# Questions at a TPR Surface: Reading a Binder Mutant by Mutant

Near the end of the target chain, a loop carries a tryptophan, the only one at this binding site. It is broad, aromatic and largely greasy. Which binder side chains suit the surface around it, and which suit the rest of the site?

The target is a MalT-like TPR region domain-containing protein from Penicillium, and the sequence used here may be one domain of it. The binder is a 67-residue minibinder with three helices. Structures and outcomes alike are computed, by a model that scores predicted interfaces, and not measured. Whether any of these designs really binds is unknown.

Target sequence: MGNIMLQKGCYDQALSLHKEALATYCETMGPDHLTSSDSWNKLGCILSMPKFADQHIGEAEQCLREALRIVQLPANSGNYISGVLTARIWWRLSGILGTCEESQTMQANALEYLEARIGHKVPFEDVGKAFEDLVFYWSR

Starting binder sequence: YNEEKDVKAIKKHKDKFLKRIKKLKKFAKENGNEDIVKFLEKAEKALKSDDDEAMLYGYLALMFVPI

Computed backbone of the complex, before any changes:
Amino acid sequence: MGNIMLQKGCYDQALSLHKEALATYCETMGPDHLTSSDSWNKLGCILSMPKFADQHIGEAEQCLREALRIVQLPANSGNYISGVLTARIWWRLSGILGTCEESQTMQANALEYLEARIGHKVPFEDVGKAFEDLVFYWSR
Amino acid sequence: YNEEKDVKAIKKHKDKFLKRIKKLKKFAKENGNEDIVKFLEKAEKALKSDDDEAMLYGYLALMFVPI
């Protein structure tokens, strides 16, 4: 399932909500915490969408690279959600970096993780939805 | 990774996370998404739990809510 705010065309509200979430998580859990990484990822995803991308794609990349930096910190190694967060960030970042070697590596790593988790290959056009369907804890 | 540190931080700042849940419920109601409202009500109940594991799951549900 995609973000409900994005499905309703409420992009500015979604952006504001996730900026507030980032500030809250950084203040409460710390700027290097995985929930802060997830907030950076969501901001990057929103900013990379067509409404924002022409003016904000550089900022989207910066957000996604911050998300990636945090998720790869040694202190976050072995965390129960770091694997899925890393793969989601790789997928999104590869989608905005074009066809360079770094992007191709990130995409390959994201697909490898997804296919290992679900047990089969996913058509390229369905990968984004497949990552959304990888929910932690609740949806089991 | 240090789960005990996370649990302590969540307990310390529980009121801020509950406030965020209430704000997200308001947005979900305004958009007519009752499934999201029910999801957030479960997260709210879990976050208020005296059981540390349940409380942690409520916090994580807040992170994965599809909003």

That tryptophan is the target's Trp138. In the starting model it meets the binder's Phe39, on helix 2, and Ala61, on helix 3. Binder helix 1 lies along the target's Leu17, Tyr25 and Met29, while helix 3 also reaches Thr35, Asp38 and Phe136. Each mutant below is built on the running best, which changes only when a mutant is predicted to bind better. Try to answer each problem before reading its solution.

## Helix 3 and the Length of Helix 1

Problem: Leu62 sits on binder helix 3. Does Leu62Ile do anything to binding at all?

Solution: Not really; the prediction is neutral, and the running best stays as it is. Leu62 only grazes the target's Tyr25, and Ile62 does the same while also coming near Lys42. Elsewhere a few contacts shift, including the loss of Phe39's touch on Trp138. The likely reason for the calm is that one greasy side chain replaces another of equal size.

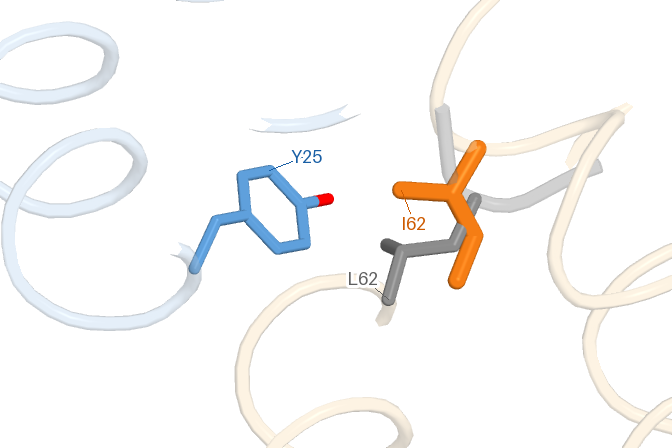
Close-up of Leu62Ile, with the old side chain in gray, the new one in orange and the target's Tyr25 in blue. Here and below, any dashes link polar atoms that lie close in one sampled model; some don't hold up in repeat predictions, and the text doesn't count them.

Problem: Ala9 is on helix 1. Would the Ala9His variant hurt the binder's grip on the target?

Solution: Yes, it is predicted to weaken binding, so the running best is kept. Ala9 rests against the target's Met29, and His9 still does. Farther away, Phe39 and Ala61 lose Trp138, and Leu60 loses Tyr137. Perhaps a larger, more polar side chain suits the spot beside Met29 less well than a small one.

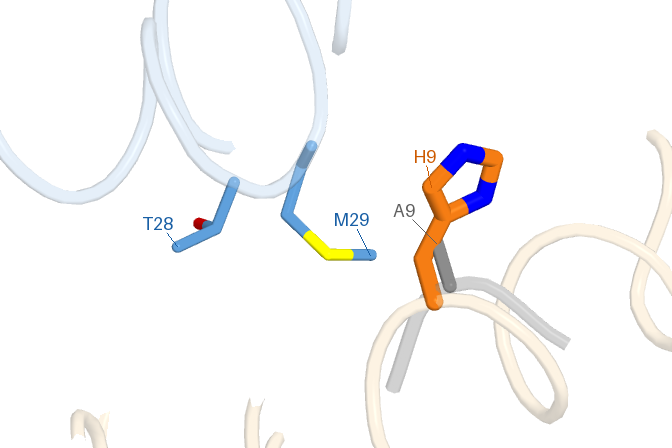
Close-up of Ala9His beside the target's Thr28 and Met29.

Problem: Arg20 is on helix 1 and Phe39 on helix 2. If you tried Arg20Lys and Phe39Tyr together in the binder, what outcome for binding would you anticipate?

Solution: Essentially no change is predicted, and the running best stands. The Arg20 side chain hydrogen-bonds to the backbone of the target's Leu17 and touches Ala21. Lys20 gives up that bond, keeps Ala21 and adds Tyr25. Phe39 touches Trp138, whereas Tyr39 meets Phe136 instead. Both replacements preserve the broad character of the original, one its positive charge and the other its aromatic ring, which may be why the pair is tolerated.

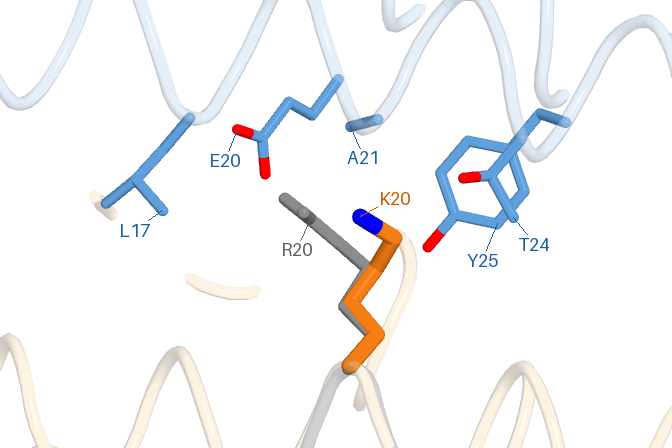
Close-up of Arg20Lys near the target's Leu17, Glu20, Ala21, Thr24 and Tyr25.

Problem: Phe17 and Phe27 both sit on helix 1. Weaker or stronger: the binder with Phe17Gln and Phe27Ile?

Solution: Weaker, by a large predicted margin, so neither replacement is carried forward. In the running best, Phe17 touches the target's Tyr25, Thr28 and Met29, and Phe27 touches Gln13 and Leu17. The model cannot place this mutant reliably, so its new contacts cannot be read. Losing two aromatic rings from one greasy face is a plausible cause, but the pair does not show which loss matters more.

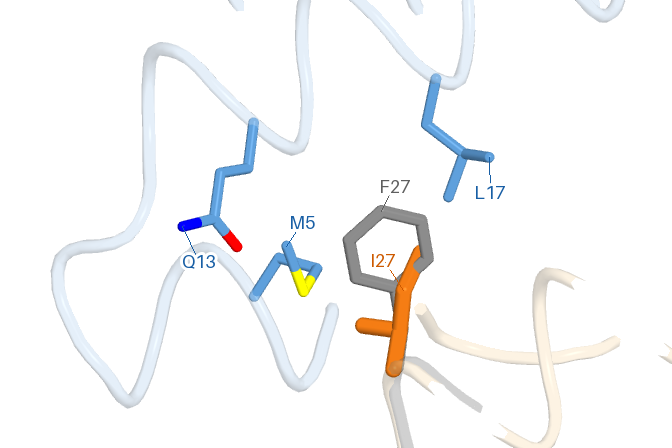
Close-up of Phe27Ile, laid onto the earlier design's pose, near the target's Met5, Gln13 and Leu17.

## The Chain Start and Position 63

Problem: Tyr1 begins the binder chain, in a loop. Does the Tyr1Ser variant weaken or strengthen the association of the binder with the target?

Solution: It strengthens it, according to the prediction, and the Tyr1Ser mutant becomes the running best. Tyr1 touches the target's Asn79 and Tyr80, while Ser1 makes no lasting contact. Leu60 also loses Tyr137. Contacts are lost and none is gained, so the contacts do not explain this improvement.

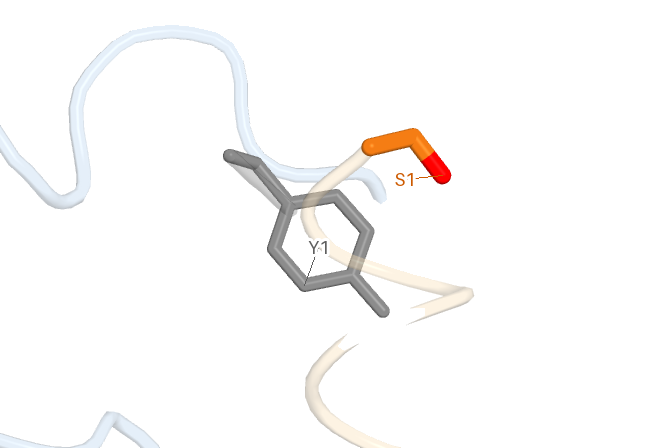
Close-up of Tyr1Ser, with the old binder laid onto the new pose and no target residue close enough to be drawn.

Problem: Met63 is on helix 3. I hope you don't mind my asking, but does Met63Phe reduce how well the binder holds onto the target?

Solution: Yes, the hold is predicted to drop sharply, and Met63 stays in the running best. Met63 touches the target's Thr35, Asp38, Ile81 and Leu85, and its backbone hydrogen-bonds to Lys42. Phe63 keeps all of these except Leu85. Elsewhere Ile10 loses Met29, though Asn31 gains Cys10 and Leu60 gains Ile81. The rigid ring may fit here less well than a flexible chain, since the contact changes alone look too small for so large a drop.

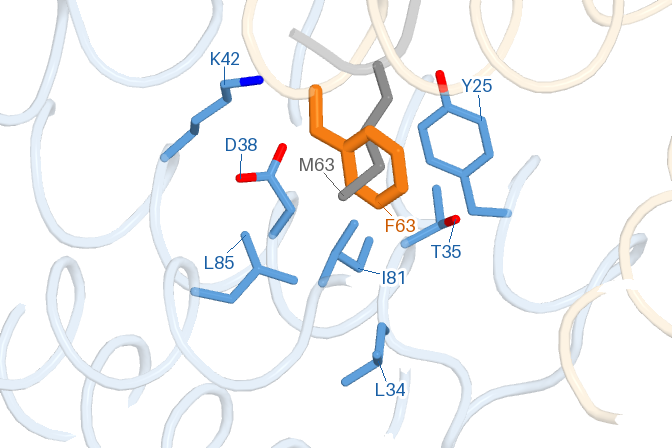
Close-up of Met63Phe among the target's Tyr25, Leu34, Thr35, Asp38, Lys42, Ile81 and Leu85.

## Helix 1 and the Loop into Helix 2

Problem: Phe17 is on helix 1, and Asn33 lies in the loop that follows it. Do Phe17Gln and Asn33Phe do anything to binding at all?

Solution: Yes, together they are predicted to weaken it greatly, and the running best is unchanged. Phe17's contacts with the target's Tyr25, Thr28 and Met29 give way to a single hydrogen bond from Gln17 to Thr28. Position 33 has no lasting contact before or after. Tyr59 also loses its contact and hydrogen bond with Thr35. A polar side chain probably cannot replace a greasy ring at position 17, though Asn33Phe may share the blame.

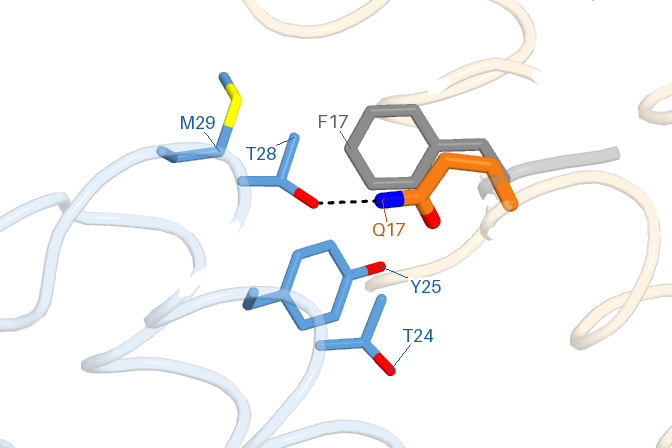
Close-up of Phe17Gln near the target's Thr24, Tyr25, Thr28 and Met29.

Problem: Asn33 comes up again, now alongside Phe39 on helix 2. Would Asn33Val and Phe39Met together hurt the binder's grip on the target?

Solution: No, binding is predicted to hold steady, and the running best remains. Val33 reaches the target's Ile4, where Asn33 touched nothing lastingly. Phe39 only grazes Trp138, while Met39 settles against Phe136. Lys16 also gains Thr28, and Phe27 gains Met5. Methionine is greasy too, which may be why this part of the surface accepts it.

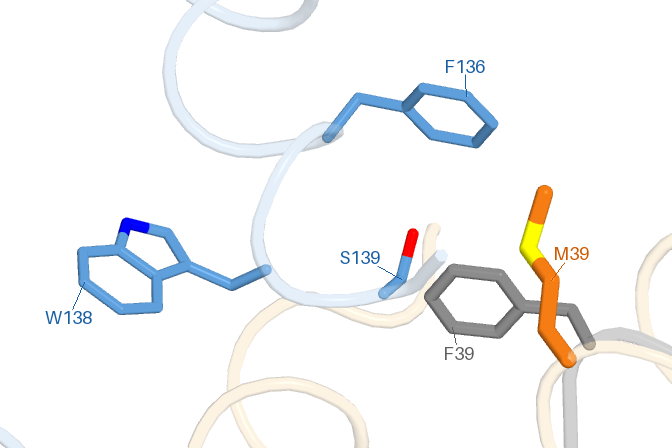
Close-up of Phe39Met near the target's Phe136, Trp138 and Ser139.

## Position 64 and the Helix 1 Face

Problem: Phe64 is near the end of helix 3. If you tried Phe64Leu in the binder, what outcome for binding would you anticipate?

Solution: A decline is predicted, so Phe64 is retained. Phe64 touches the target's Leu85, Arg88 and Val135. Leu64 keeps Val135 and gains Trp138, but loses the other two. Nearby, Met63 loses Asp38, while Phe39 gains Val135 and Leu60 gains Ile81. The smaller side chain, without a ring, probably covers less of this surface.

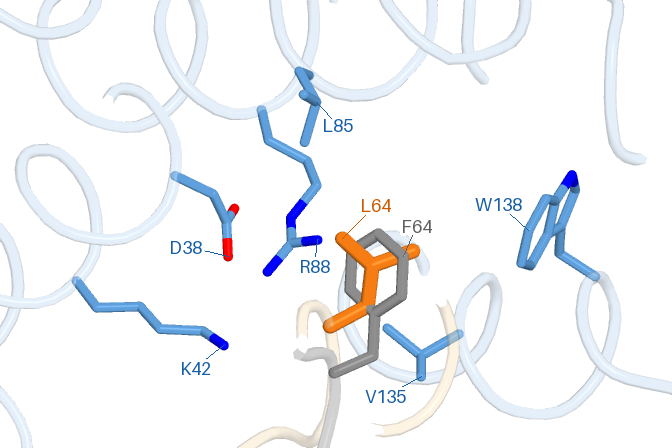
Close-up of Phe64Leu near the target's Asp38, Lys42, Leu85, Arg88, Val135 and Trp138.

Problem: Lys23 and Phe27 are both on helix 1. Weaker or stronger: the binder with Lys23Arg and Phe27Arg?

Solution: Weaker, the model predicts, and the running best is kept. Lys23 forms a salt bridge with the target's Glu20 and touches Leu17; Arg23 keeps only the salt bridge. Phe27 touches Gln13 and Leu17, while Arg27 touches Met5 and Leu17. Met63 also loses Ile81 and Leu85. Putting a charge where a greasy ring met Leu17 is a likely cost, although the two replacements were not separated.

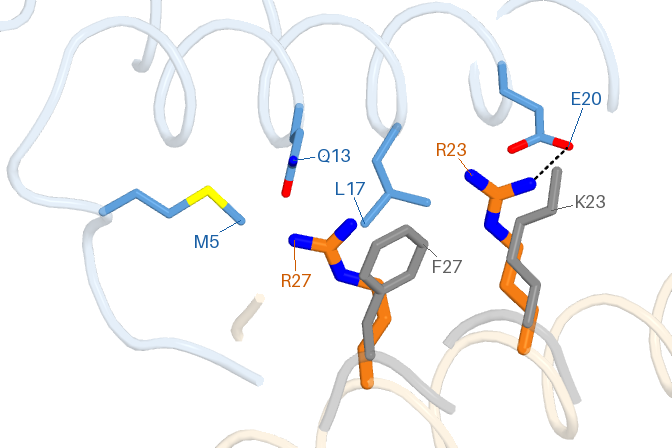
Close-up of Lys23Arg and Phe27Arg near the target's Met5, Gln13, Leu17 and Glu20.

Problem: Glu3 and Ile10 are on helix 1, Glu3 close to its start. Does the Glu3Lys and Ile10Leu variant weaken or strengthen the association of the binder with the target?

Solution: It weakens it, by prediction, and is not carried forward. Position 3 touches the target's Tyr80 with either side chain, despite the reversed charge. Ile10 touches Met29, but Leu10 finds no lasting contact. Tyr59 loses Tyr25, while Leu60 gains Ile81. The lost Met29 contact may contribute, but the pair cannot settle it.

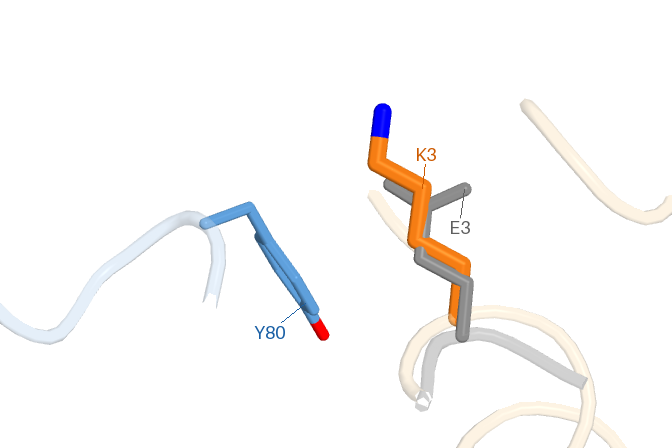
Close-up of Glu3Lys beside the target's Tyr80.

## Helix 3 and the Chain End

Problem: Leu56 is on helix 3. I hope you don't mind my asking, but does Leu56Met reduce how well the binder holds onto the target?

Solution: No, the predicted hold is unaffected, and the running best stays put. Leu56 merely brushes the target's Tyr80, and Met56 makes no lasting contact. Leu60 loses Tyr80 as well. This position seems to lie at the margin of the interface, where one greasy side chain can stand in for another.

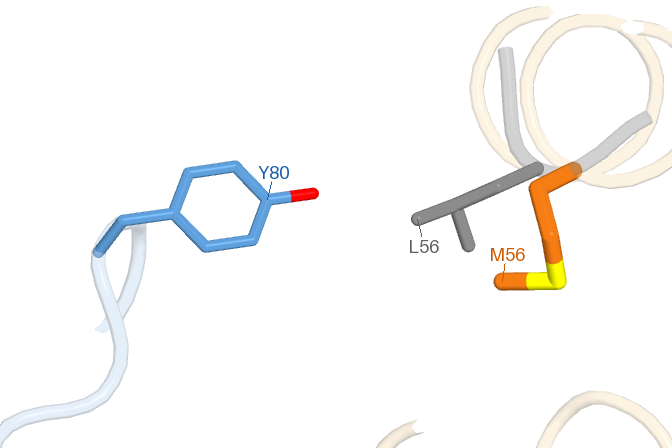
Close-up of Leu56Met near the target's Tyr80.

Problem: His13 is on helix 1 and Phe64 on helix 3. Do His13Asn and Phe64Ala do anything to binding at all?

Solution: Yes, the pair is predicted to weaken it, so the running best holds its place. Position 13 touches the target's Thr28 before and after. Phe64's contacts with Leu85, Arg88 and Val135 shrink to faint touches on Lys42, Val135 and Phe136. Met63 loses Ile81 and Leu85. Alanine is probably too small for position 64, though His13Asn could also play a part.

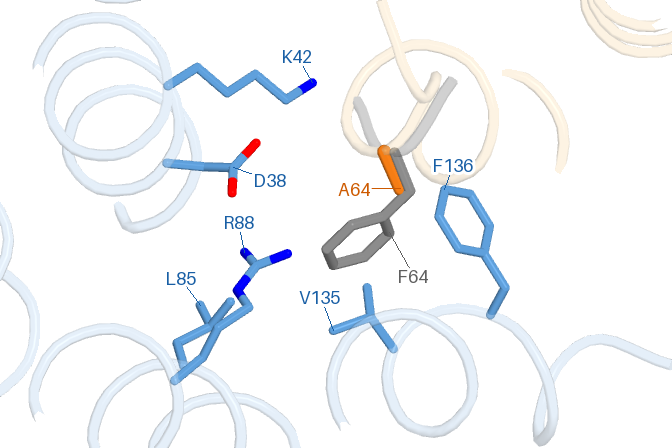
Close-up of Phe64Ala near the target's Asp38, Lys42, Leu85, Arg88, Val135 and Phe136.

Problem: Ile67 is the last residue of the binder, in a loop. Would the Ile67Val variant hurt the binder's grip on the target?

Solution: Yes, it is predicted to weaken binding, and Ile67 remains. Ile67 lightly touches the target's Leu17 and His18. In the mutant, the backbone of Val67 hydrogen-bonds to Asn3, and Ile36 gains Met1 and Ile4. Those gains do not account for a decline, so the contacts leave it unexplained.

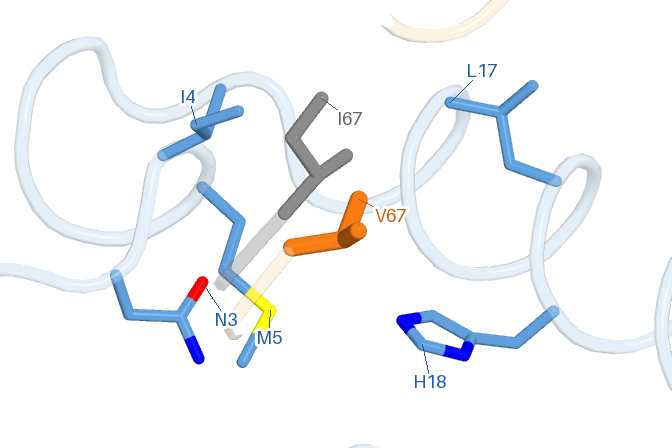
Close-up of Ile67Val near the target's Asn3, Ile4, Met5, Leu17 and His18.

Problem: Gly58 is on helix 3. If you tried Gly58Phe in the binder, what outcome for binding would you anticipate?

Solution: A large decline is predicted, and the running best keeps its glycine. Neither Gly58 nor Phe58 makes a lasting contact with the target, and the only listed change is that Phe27 gains Met5. The contacts do not explain the result. The sheer size of the new ring may disturb the binder itself, but that is a guess.

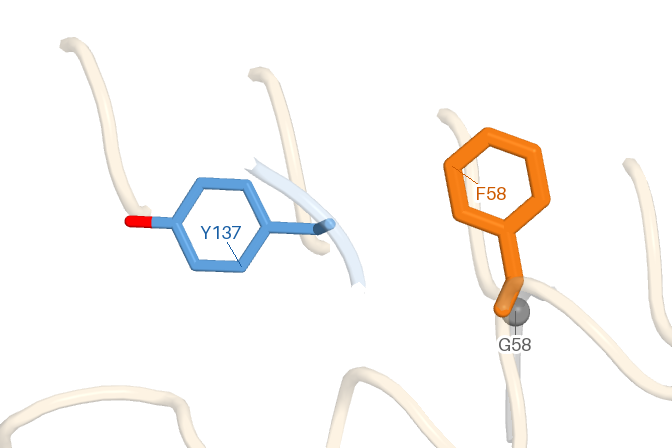
Close-up of Gly58Phe, with the target's Tyr137 drawn.

## Mid-Helix 1 and the Asp38 Side

Problem: Leu24 is on helix 1. Weaker or stronger: the binder with Leu24Phe?

Solution: Stronger, by prediction, and the running best now carries Tyr1Ser and Leu24Phe. Leu24 touches the target's Leu17, while Phe24 touches both Leu17 and His18. Nearby, the binder's Arg20 gains a salt bridge with the target's Glu20 and a contact with Thr24, although Tyr59 loses Tyr25. The larger aromatic side chain probably covers more of this surface.

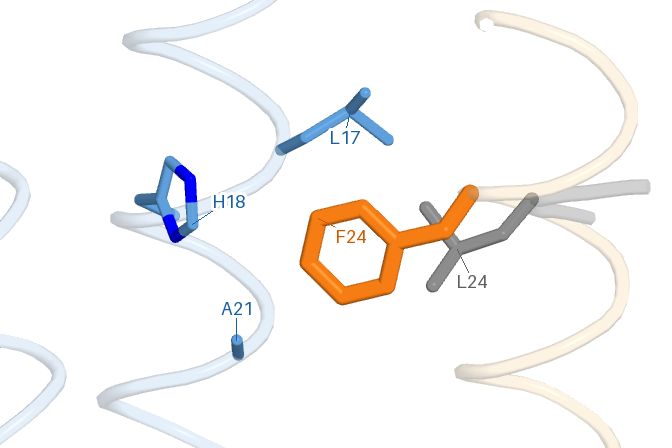
Close-up of Leu24Phe near the target's Leu17, His18 and Ala21.

Problem: Position 24 is changed again, together with position 39 on helix 2. Does the Phe24Asn and Phe39Leu variant weaken or strengthen the association of the binder with the target?

Solution: It is predicted to do neither, and the running best keeps both phenylalanines. Phe24 touches the target's Leu17 and His18, while Asn24 only skims Leu17. Phe39 touches Trp138, but Leu39 meets Val135, Phe136 and Ser139. Several contacts elsewhere are gained or lost. New greasy contact at position 39 may offset the loss at 24, though the pair cannot prove it.

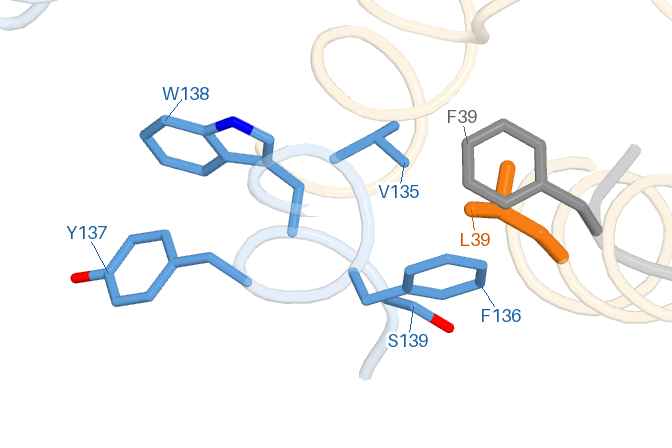
Close-up of Phe39Leu near the target's Val135, Phe136, Tyr137, Trp138 and Ser139.

Problem: Asp35 is on helix 2 and Met63 on helix 3. I hope you don't mind my asking, but do Asp35Glu and Met63Arg reduce how well the binder holds onto the target?

Solution: No, the hold is predicted to become firmer, and both replacements join the running best. Position 35 has no lasting contact before or after. Met63 touches the target's Thr35, Asp38, Ile81 and Leu85, with a backbone hydrogen bond to Lys42. Arg63 gives up most of that, touching Leu34 and Thr35 and forming a salt bridge with Asp38. Pairing opposite charges is the likely benefit, though Asp35Glu was not tested apart.

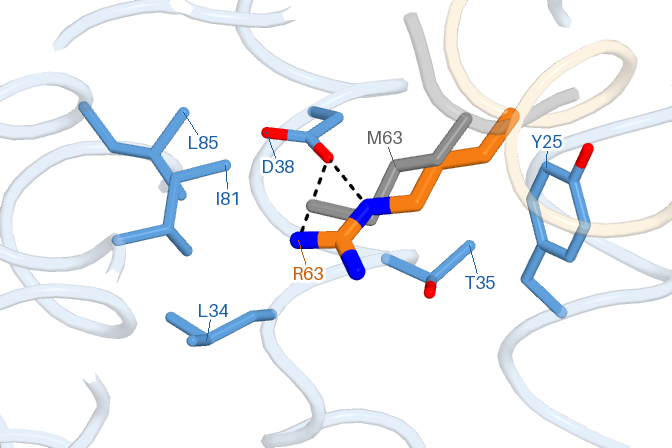
Close-up of Met63Arg near the target's Tyr25, Leu34, Thr35, Asp38, Ile81 and Leu85.

Problem: Tyr59 is on helix 3. Does Tyr59Phe do anything to binding at all?

Solution: Not really; the prediction is neutral, and Tyr59 stays. Tyr59 touches the target's Met29 and Thr35 and hydrogen-bonds to Thr35. Phe59 loses that bond but touches Tyr25 as well as Met29 and Thr35. The added greasy contact may make up for the missing hydrogen bond.

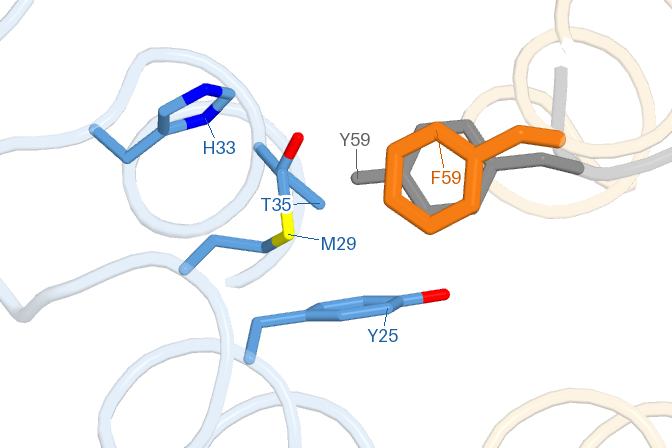
Close-up of Tyr59Phe near the target's Tyr25, Met29, His33 and Thr35.

## The Whole Interface

The overall best is the mutant carrying Tyr1Ser, Leu24Phe, Asp35Glu and Met63Arg. It is predicted to bind far better than the starting design, through an interface the model places with confidence.

Final binder sequence: SNEEKDVKAIKKHKDKFLKRIKKFKKFAKENGNEEIVKFLEKAEKALKSDDDEAMLYGYLALRFVPI

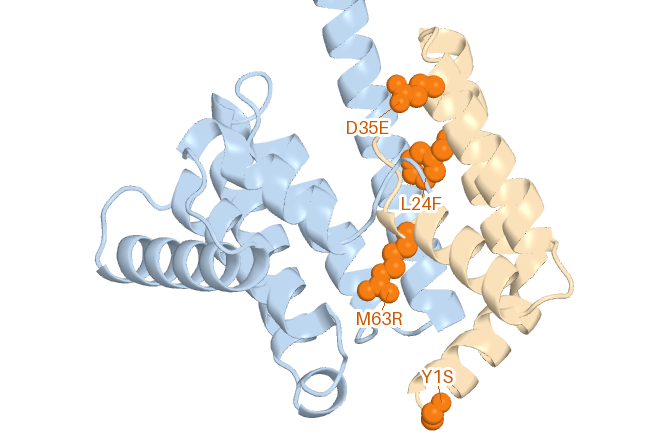
The whole final complex, with the target in pale blue, the binder in pale orange and the side chains that differ from the start as orange spheres.

## What This Target Wants from a Binder

The predictions favor a greasy, aromatic face on helix 1. Phenylalanine at position 17 meets the target's Thr24, Tyr25, Thr28 and Met29; both mutants with glutamine there fall far, though each carried a second replacement. Phenylalanine at 27 serves Cys10, Gln13 and Leu17, and mutants with isoleucine or arginine there also decline, again in company. At 24, phenylalanine beats leucine on its own, yet asparagine paired with Phe39Leu is neutral, so that preference is not absolute. Position 9 favors a small residue over histidine, and positive charges at 20 and 23 suit the target's Glu20.

On helix 3, position 63 favors a long, flexible side chain, with a positive charge to meet Asp38; a rigid aromatic ring is best avoided there. Position 64 favors phenylalanine over smaller side chains. Position 59 wants an aromatic ring, with or without its hydroxyl, and position 58 is better left as glycine.

Around Trp138 and Phe136, position 39 is forgiving: aromatic or greasy side chains all hold steady, though each was tried with a partner. At the chain ends, the predictions favor serine over tyrosine at position 1 and isoleucine over valine at 67, for reasons the contacts do not reveal.